Interviewer: A helical methionine stands out at this site on Cmr5, a bacterial protein associated with the CRISPR type III-B/RAMP module.

The target sequence is: MKQMLEQKRAAHALRLVRLPAAQNRDWARKMATHINKTPIRILNNGLGQALAFLVADNGGARGDRRKESGVLYDHLTEWLCGEPDEAHPRRIYPAGDLLERLMEGDQAQYFRAQEEALALFVWLRKFADAYLKTEEQEGAR

The starting minibinder, 89 residues long, is: SSDEQEEFNEFLEEIKRLFKQSTNETQKRTLVLLFAAVLAIQGEGLVSLSPRERRRVRREIRRLIRQIRRNPGIDYSPRIRRLMREFLN

Backbone model:
Amino acid sequence: MKQMLEQKRAAHALRLVRLPAAQNRDWARKMATHINKTPIRILNNGLGQALAFLVADNGGARGDRRKESGVLYDHLTEWLCGEPDEAHPRRIYPAGDLLERLMEGDQAQYFRAQEEALALFVWLRKFADAYLKTEEQEGAR
Amino acid sequence: SSDEQEEFNEFLEEIKRLFKQSTNETQKRTLVLLFAAVLAIQGEGLVSLSPRERRRVRREIRRLIRQIRRNPGIDYSPRIRRLMREFLN
Repeated sequence: MKQMLEQKRAAHALRLVRLPAAQNRDWARKMATHINKTPIRILNNGLGQALAFLVADNGGARGDRRKESGVLYDHLTEWLCGEPDEAHPRRIYPAGDLLERLMEGDQAQYFRAQEEALALFVWLRKFADAYLKTEEQEGAR
Repeated sequence: SSDEQEEFNEFLEEIKRLFKQSTNETQKRTLVLLFAAVLAIQGEGLVSLSPRERRRVRREIRRLIRQIRRNPGIDYSPRIRRLMREFLN
């Protein structure tokens, strides 16, 4: 049975907020902050600059040393880069690093990627509110 | 557009050219980070920076591009991170 596109966006977004790391209070708070600020940066300054802030915050860290910003960046890369498949039907760039692909791609690809990223962030914000901020709000004194 | 915006566009084109030509993984990673820094500064930093700060950041970017080109094995990431902290909000 085919899933609707929104169901696939929601599924992808859910995997991020359900990572085992989300059990860590600091990780959840920082990730929720990135999820909330990034779409604002996209709308104000474009996808490229929003990605640049994530790359800058992560500082080039790799593997187990990636910060919350790097994890979000990888999650966006997974959604937008690679061959389209059942779980990722709206991939726009070849496999590889998202910012590298933006550097190599054209304006039409860029605007499509921006629209798709914003559509994914609708779900990311909903799930961040449900799974990441609830602990902060309920546990904070 | 201002002469500053033109110069930033030139920085971005040169960084992309170096990235496409590079076969050194350290240089490639450094160039991606510098591209991100320059793009972020162009979009947000220039509006909030003083004329003196804008001159300084352009000099620092130009210097970094030159040094990365000449020294592909050196990891300039710490300097690029410092640049971003200083010139971005």

How do they meet?

Designer: All the structures and outcomes here are computed predictions, and none is measured. The binder's Phe19, on helix 1, and Phe35, on helix 2, rest against that methionine, target Met103. Helix 2 also covers the target's Gly48, Gln49, Ala52, Phe53 and Val55, while helix 4 reaches its Ala56 and Gly59. Each round changes the parent, meaning the best binder so far.

Interviewer: What does Leu33Gly do in helix 2?

Designer: It ranks worse. Leu33 only grazes target Val55, yet with glycine the binder has no reliable placement. Glycine's flexibility probably loosens the helix.

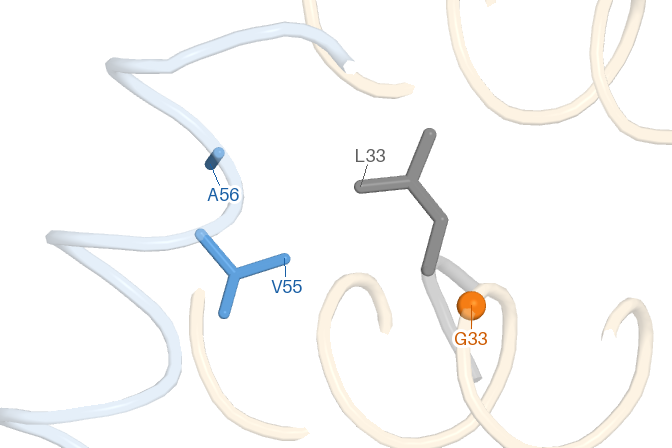
Leu33Gly near target Val55 and Ala56, with the old side chain gray, the new residue orange and the target's residues blue. Each close-up shows one of several predicted models, with close polar atoms joined by dashes; the discussion ignores those that don't recur across predictions.

Interviewer: And Ala40Tyr, on the same helix?

Designer: The modelled interaction gets much stronger, and this becomes the parent. Alanine touches only target Phe53, whereas tyrosine spans Ala52, Phe53 and Ala56. Binder Leu88 also settles against Ala56. The ring seems to cover nonpolar surface that a methyl group cannot reach.

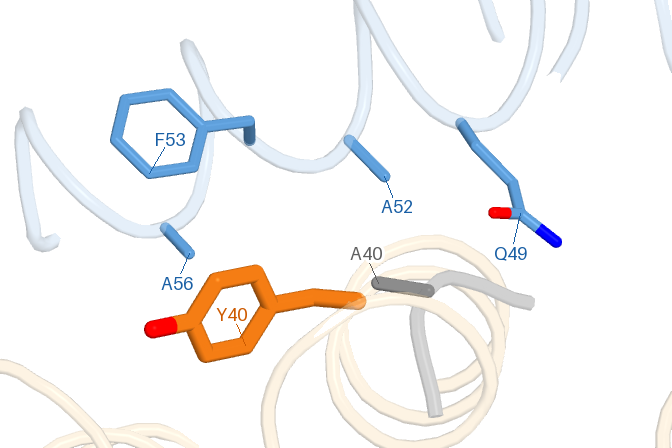
Ala40Tyr beside target Gln49, Ala52, Phe53 and Ala56.

Interviewer: How does Ile15Met fare in helix 1?

Designer: It is strongly disfavored by the calculation. Either residue only brushes target Met103. Binder Val32 gains contact with target Leu99, while Tyr40 loses target Ala52, but these small differences hardly explain the drop.

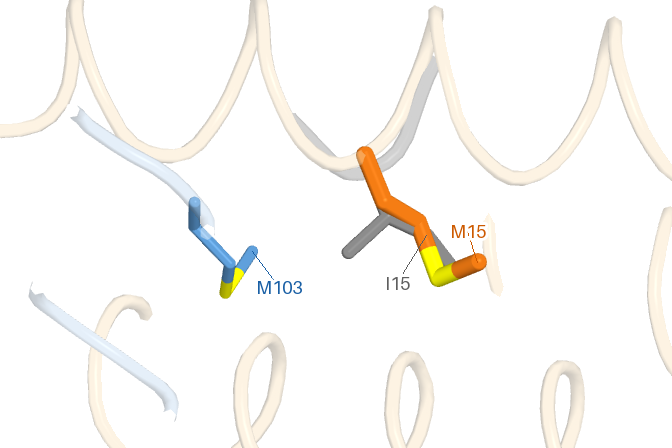
Ile15Met beside target Met103.

Interviewer: What about Ala36Asp in helix 2?

Designer: It ranks far worse. Ala36 nestles against target Ala52 and Val55, and with aspartate no dependable complex emerges. A carboxylate there would presumably be crowded and stripped of water.

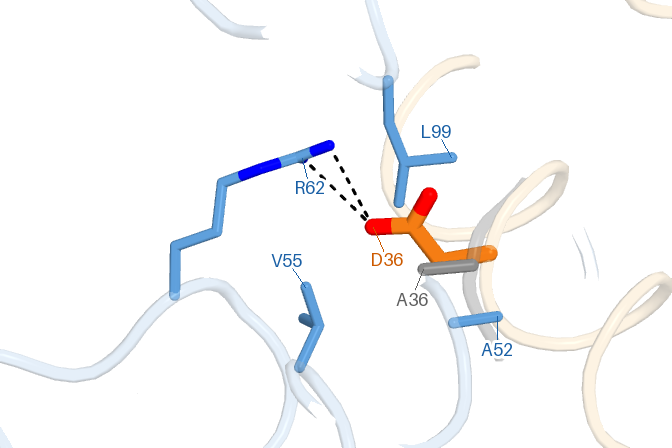
Ala36Asp with target Ala52, Val55, Arg62 and Leu99.

Interviewer: What comes of pairing Phe19Leu/Tyr76Phe?

Designer: The pair is far inferior by the score. In the parent, Phe19 lies across target Glu100, Met103 and Glu104, while Tyr76, on helix 4, makes no lasting target contact. The variant cannot be placed with confidence. Losing the Phe19 ring is the likelier cause, though this round doesn't separate the changes.

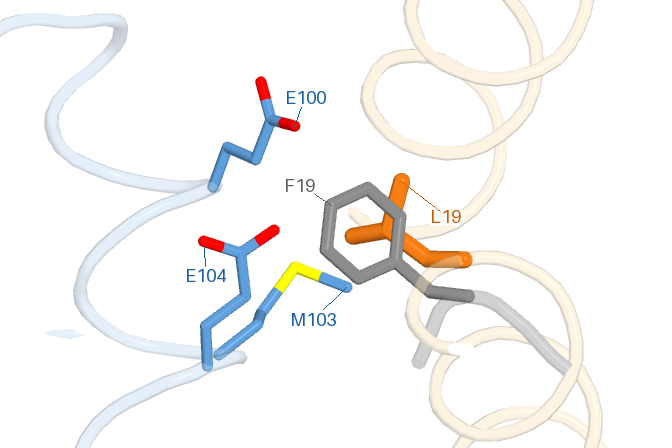
Phe19Leu with target Glu100, Met103 and Glu104.

Interviewer: And Lys16Arg/Lys20Arg, both in helix 1?

Designer: That ranks worse. Both lysines skim target Met103, and Lys20 also skims Glu104. Both arginines hydrogen-bond to the Met103 backbone, and Arg16 to that of target Gly105, but binder Tyr40 loses target Ala52. Exposed hydrogen bonds may gain little, since water already offers them.

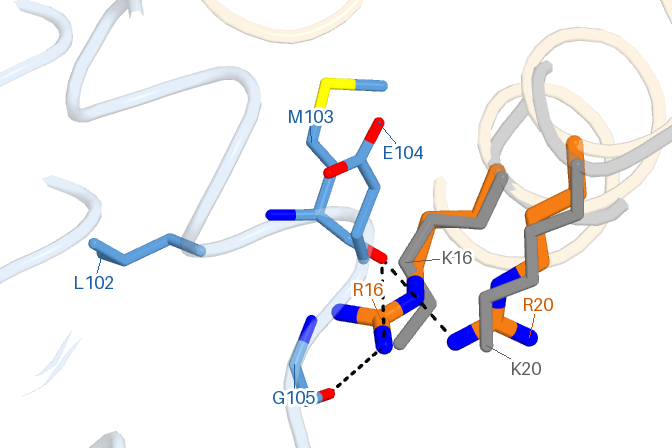
Lys16Arg/Lys20Arg alongside target Leu102, Met103, Glu104 and Gly105.

Interviewer: What happens with Leu31Gly in helix 2?

Designer: The modelled interaction gets much weaker. Leu31 scarcely reaches target Met103, but glycine leaves the binding arrangement uncertain. As at position 33, leucine may mainly support the binder's own fold.

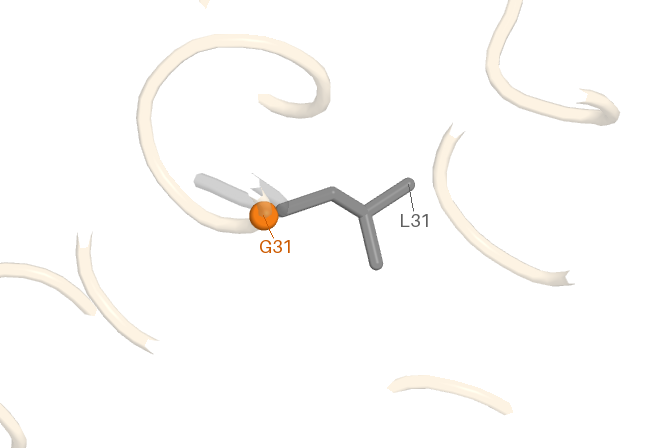
Leu31Gly, with no target residue near enough to draw.

Interviewer: How about Glu4Asp/Thr30Ser?

Designer: The pair is favored by the calculation, and both changes carry forward. Neither position 4 in helix 1 nor position 30 in helix 2 touches the target consistently, before or after. The contacts don't explain the gain, and neither change can take sole credit.

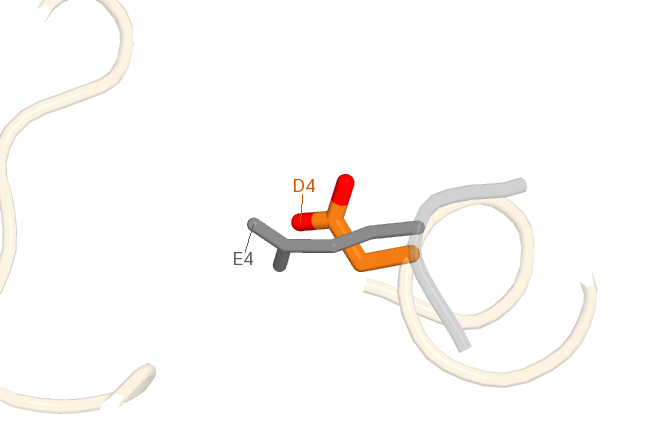
Glu4Asp, with no target residue within drawing distance.

Interviewer: What does Phe19Trp do?

Designer: It ranks far worse. Tryptophan meets the same target residues as phenylalanine, Glu100, Met103 and Glu104, but binder Lys20 loses the contact it now has with Glu104. The bulkier ring may fit awkwardly and disturb its neighbor.

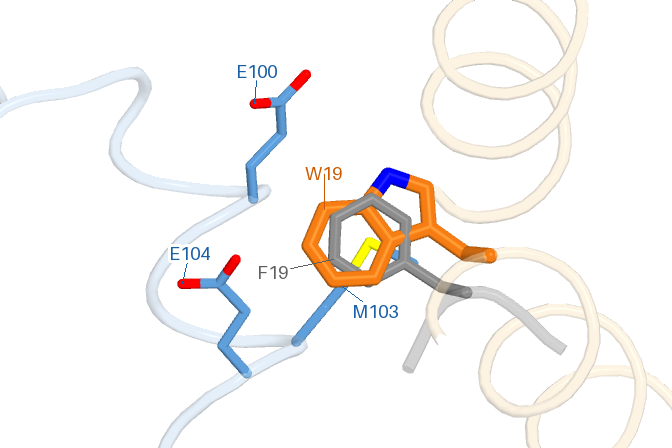
Phe19Trp against target Glu100, Met103 and Glu104.

Interviewer: And Arg81Lys, in helix 4?

Designer: It is heavily disfavored by the calculation. In this parent, Arg81 lightly touches target Gly59 and Gly60. Lysine rests on Gly59, the binder shifts, and its Val32 picks up target Leu99. Keeping the charge is apparently insufficient, so arginine's length or shape may help position the binder.

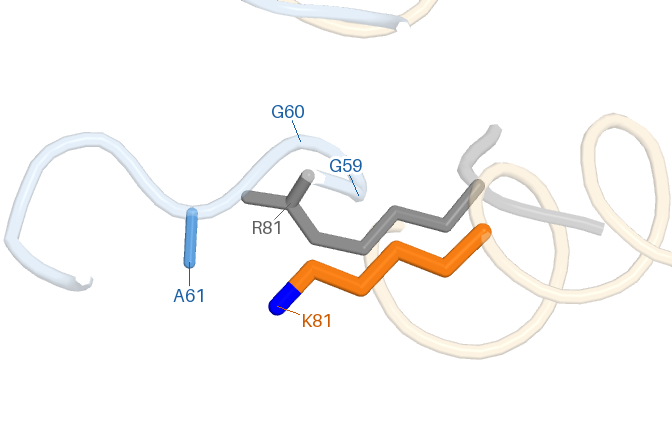
Arg81Lys near target Gly59, Gly60 and Ala61.

Interviewer: Where does Lys16Pro/Leu88Met land?

Designer: It is far inferior by the score. Lys16 now leans on target Met103, which proline hardly reaches. On helix 4, Met88 keeps leucine's contact with target Ala56 and adds Asp57. Proline lacks the backbone hydrogen a helix uses and may distort helix 1, but its effect isn't isolated.

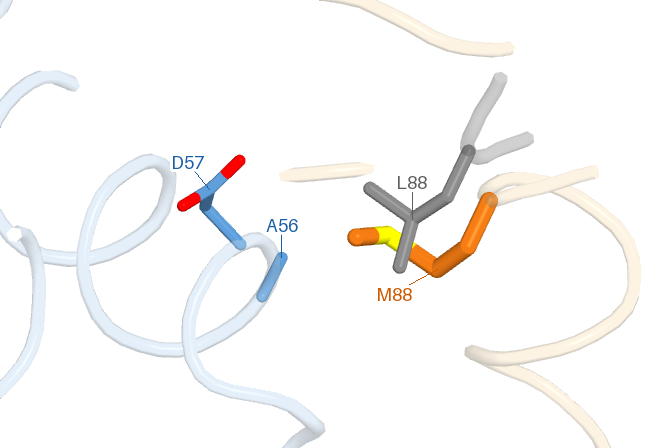
Leu88Met beside target Ala56 and Asp57.

Interviewer: What about the swap Phe35Leu/Leu39Phe in helix 2?

Designer: The modelled interaction becomes much weaker. Position 35 stays on target Met103, but position 39 leaves the target's Gly48, Gln49 and Ala52 for Asp106, Gln107 and Tyr110, with a backbone hydrogen bond to Gln107. The binder moves, and its Lys20 loses target Glu104. Phenylalanine may be too large for leucine's spot, though either change could contribute.

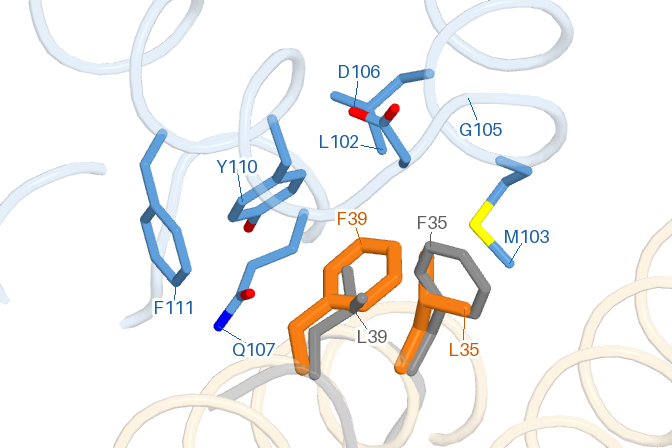
Phe35Leu/Leu39Phe, with the old binder overlaid on the new pose, near target Met103, Asp106, Gln107 and Tyr110.

Interviewer: And Leu39Asn alone?

Designer: It ranks far worse. Asparagine keeps target Gln49 and Ala52 but loses Gly48. Binder Lys28 gains a salt bridge to target Glu104 and Phe35 reaches Ala52, while binder Lys20 and Val32 lose Glu104 and Met103, respectively. A polar amide probably suits this patch less than leucine's hydrocarbon.

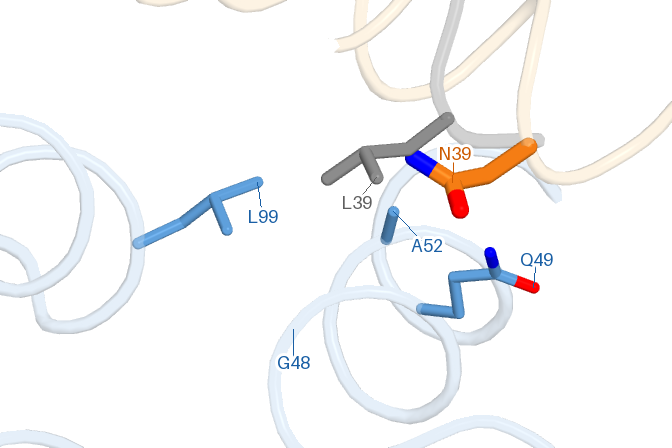
Leu39Asn with target Gly48, Gln49, Ala52 and Leu99.

Interviewer: How does Leu39Arg compare with the parent?

Designer: The calculation strongly disfavors it. Leucine's fit against target Gly48, Gln49 and Ala52 gives way to an unresolved placement. Together, the variants suggest that this position needs a medium-sized nonpolar side chain.

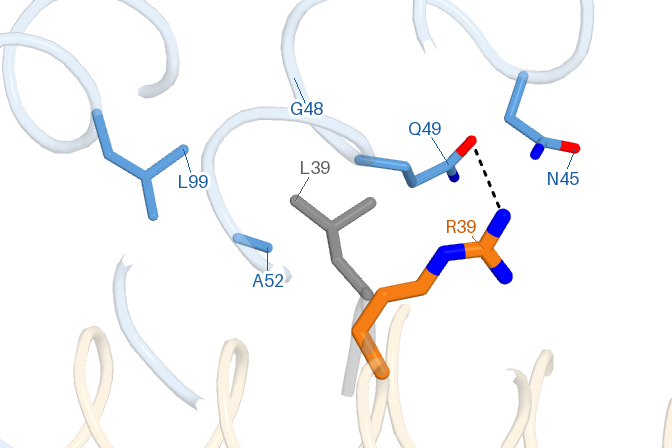
Leu39Arg with target Asn45, Gly48, Gln49, Ala52 and Leu99.

Interviewer: What follows from Arg81Asn/Leu88Phe?

Designer: The pair ranks far worse. Asn81 sits closer to target Gly59 than arginine does and hydrogen-bonds to its backbone, but Phe88 gives up leucine's contact with target Ala56. Binder Lys16, Lys20 and Met84 also lose target Met103, Glu104 and Ala56, respectively. Those losses plausibly outweigh the new bond, whichever change causes them.

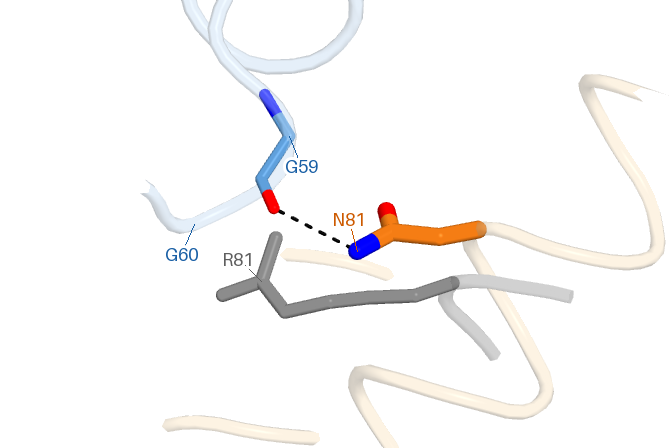
Arg81Asn near target Gly59 and Gly60.

Interviewer: And Val32Arg, in helix 2?

Designer: It is superior by the score and becomes the parent. Valine touches target Glu100 and Met103. Arginine keeps Glu100 and trades Met103 for a hydrogen bond to target Tyr73 and a salt bridge with Asp97, in a target loop. Its reach and positive charge appear to suit this acidic edge.

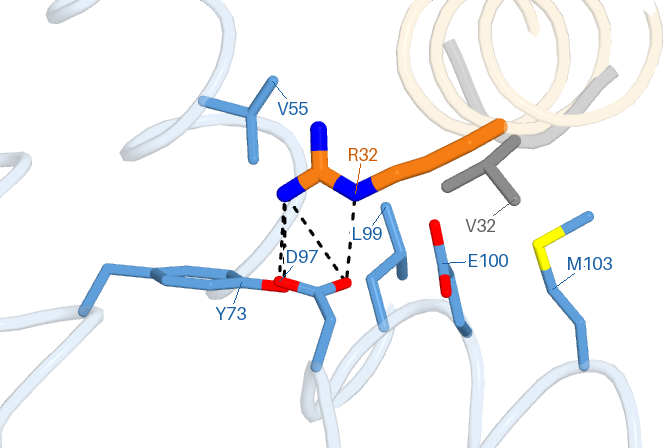
Val32Arg among target Tyr73, Asp97, Glu100 and Met103.

Interviewer: What does Phe19Gln do?

Designer: The modelled interaction gets far weaker. Without the ring over target Glu100, Met103 and Glu104, no convincing complex is predicted. Alongside the leucine and tryptophan results, this suggests that both phenylalanine's size and its flat, nonpolar face matter.

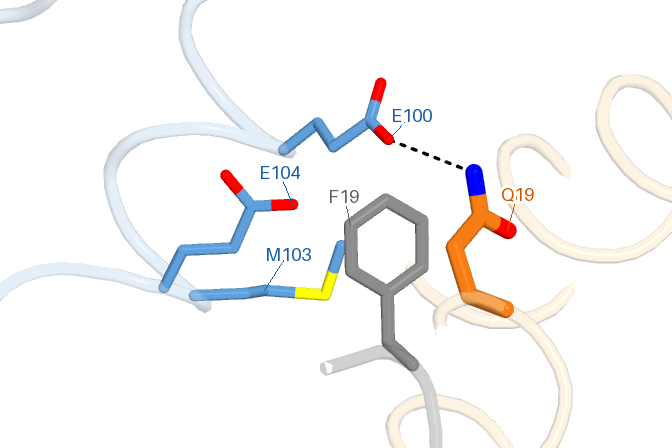
Phe19Gln beside target Glu100, Met103 and Glu104.

Interviewer: Which design is best overall?

Designer: The one carrying Glu4Asp/Thr30Ser/Val32Arg/Ala40Tyr, which ranks far better than the start and has a confidently predicted interface.

Its sequence is: SSDDQEEFNEFLEEIKRLFKQSTNETQKRSLRLLFAAVLYIQGEGLVSLSPRERRRVRREIRRLIRQIRRNPGIDYSPRIRRLMREFLN

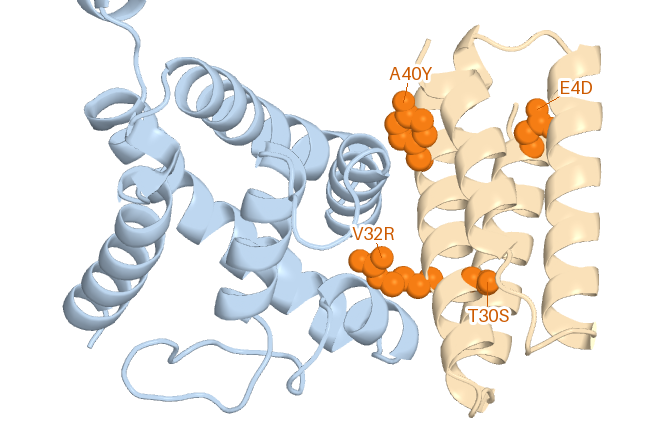
The whole final complex, with the target pale blue, the binder pale orange and side chains that differ from the start as orange spheres.

Interviewer: So what does this target want from a binder?

Designer: The predictions favor a nonpolar center with polar partners around it. The binder's Phe19 and Phe35 cover target Met103, its small Ala36 fits against Ala52 and Val55, its Leu39 lies over Gly48, Gln49 and Ala52, and its aromatic Tyr40 covers Phe53 and, with Met84, Ala56. At the rim, binder Arg32 pairs with target Asp97, Glu44 with target Arg41, and Gln42 with target Gln49. Arginine is also preferred at binder position 81.

They disfavor glycine at binder positions 31 and 33, charge at 36, polar side chains at 39, and replacing Ile15 or Phe19. Extra hydrogen bonds alone don't ensure a better rank, so the predictions favor extending the interface while keeping its central packing and supporting helices intact.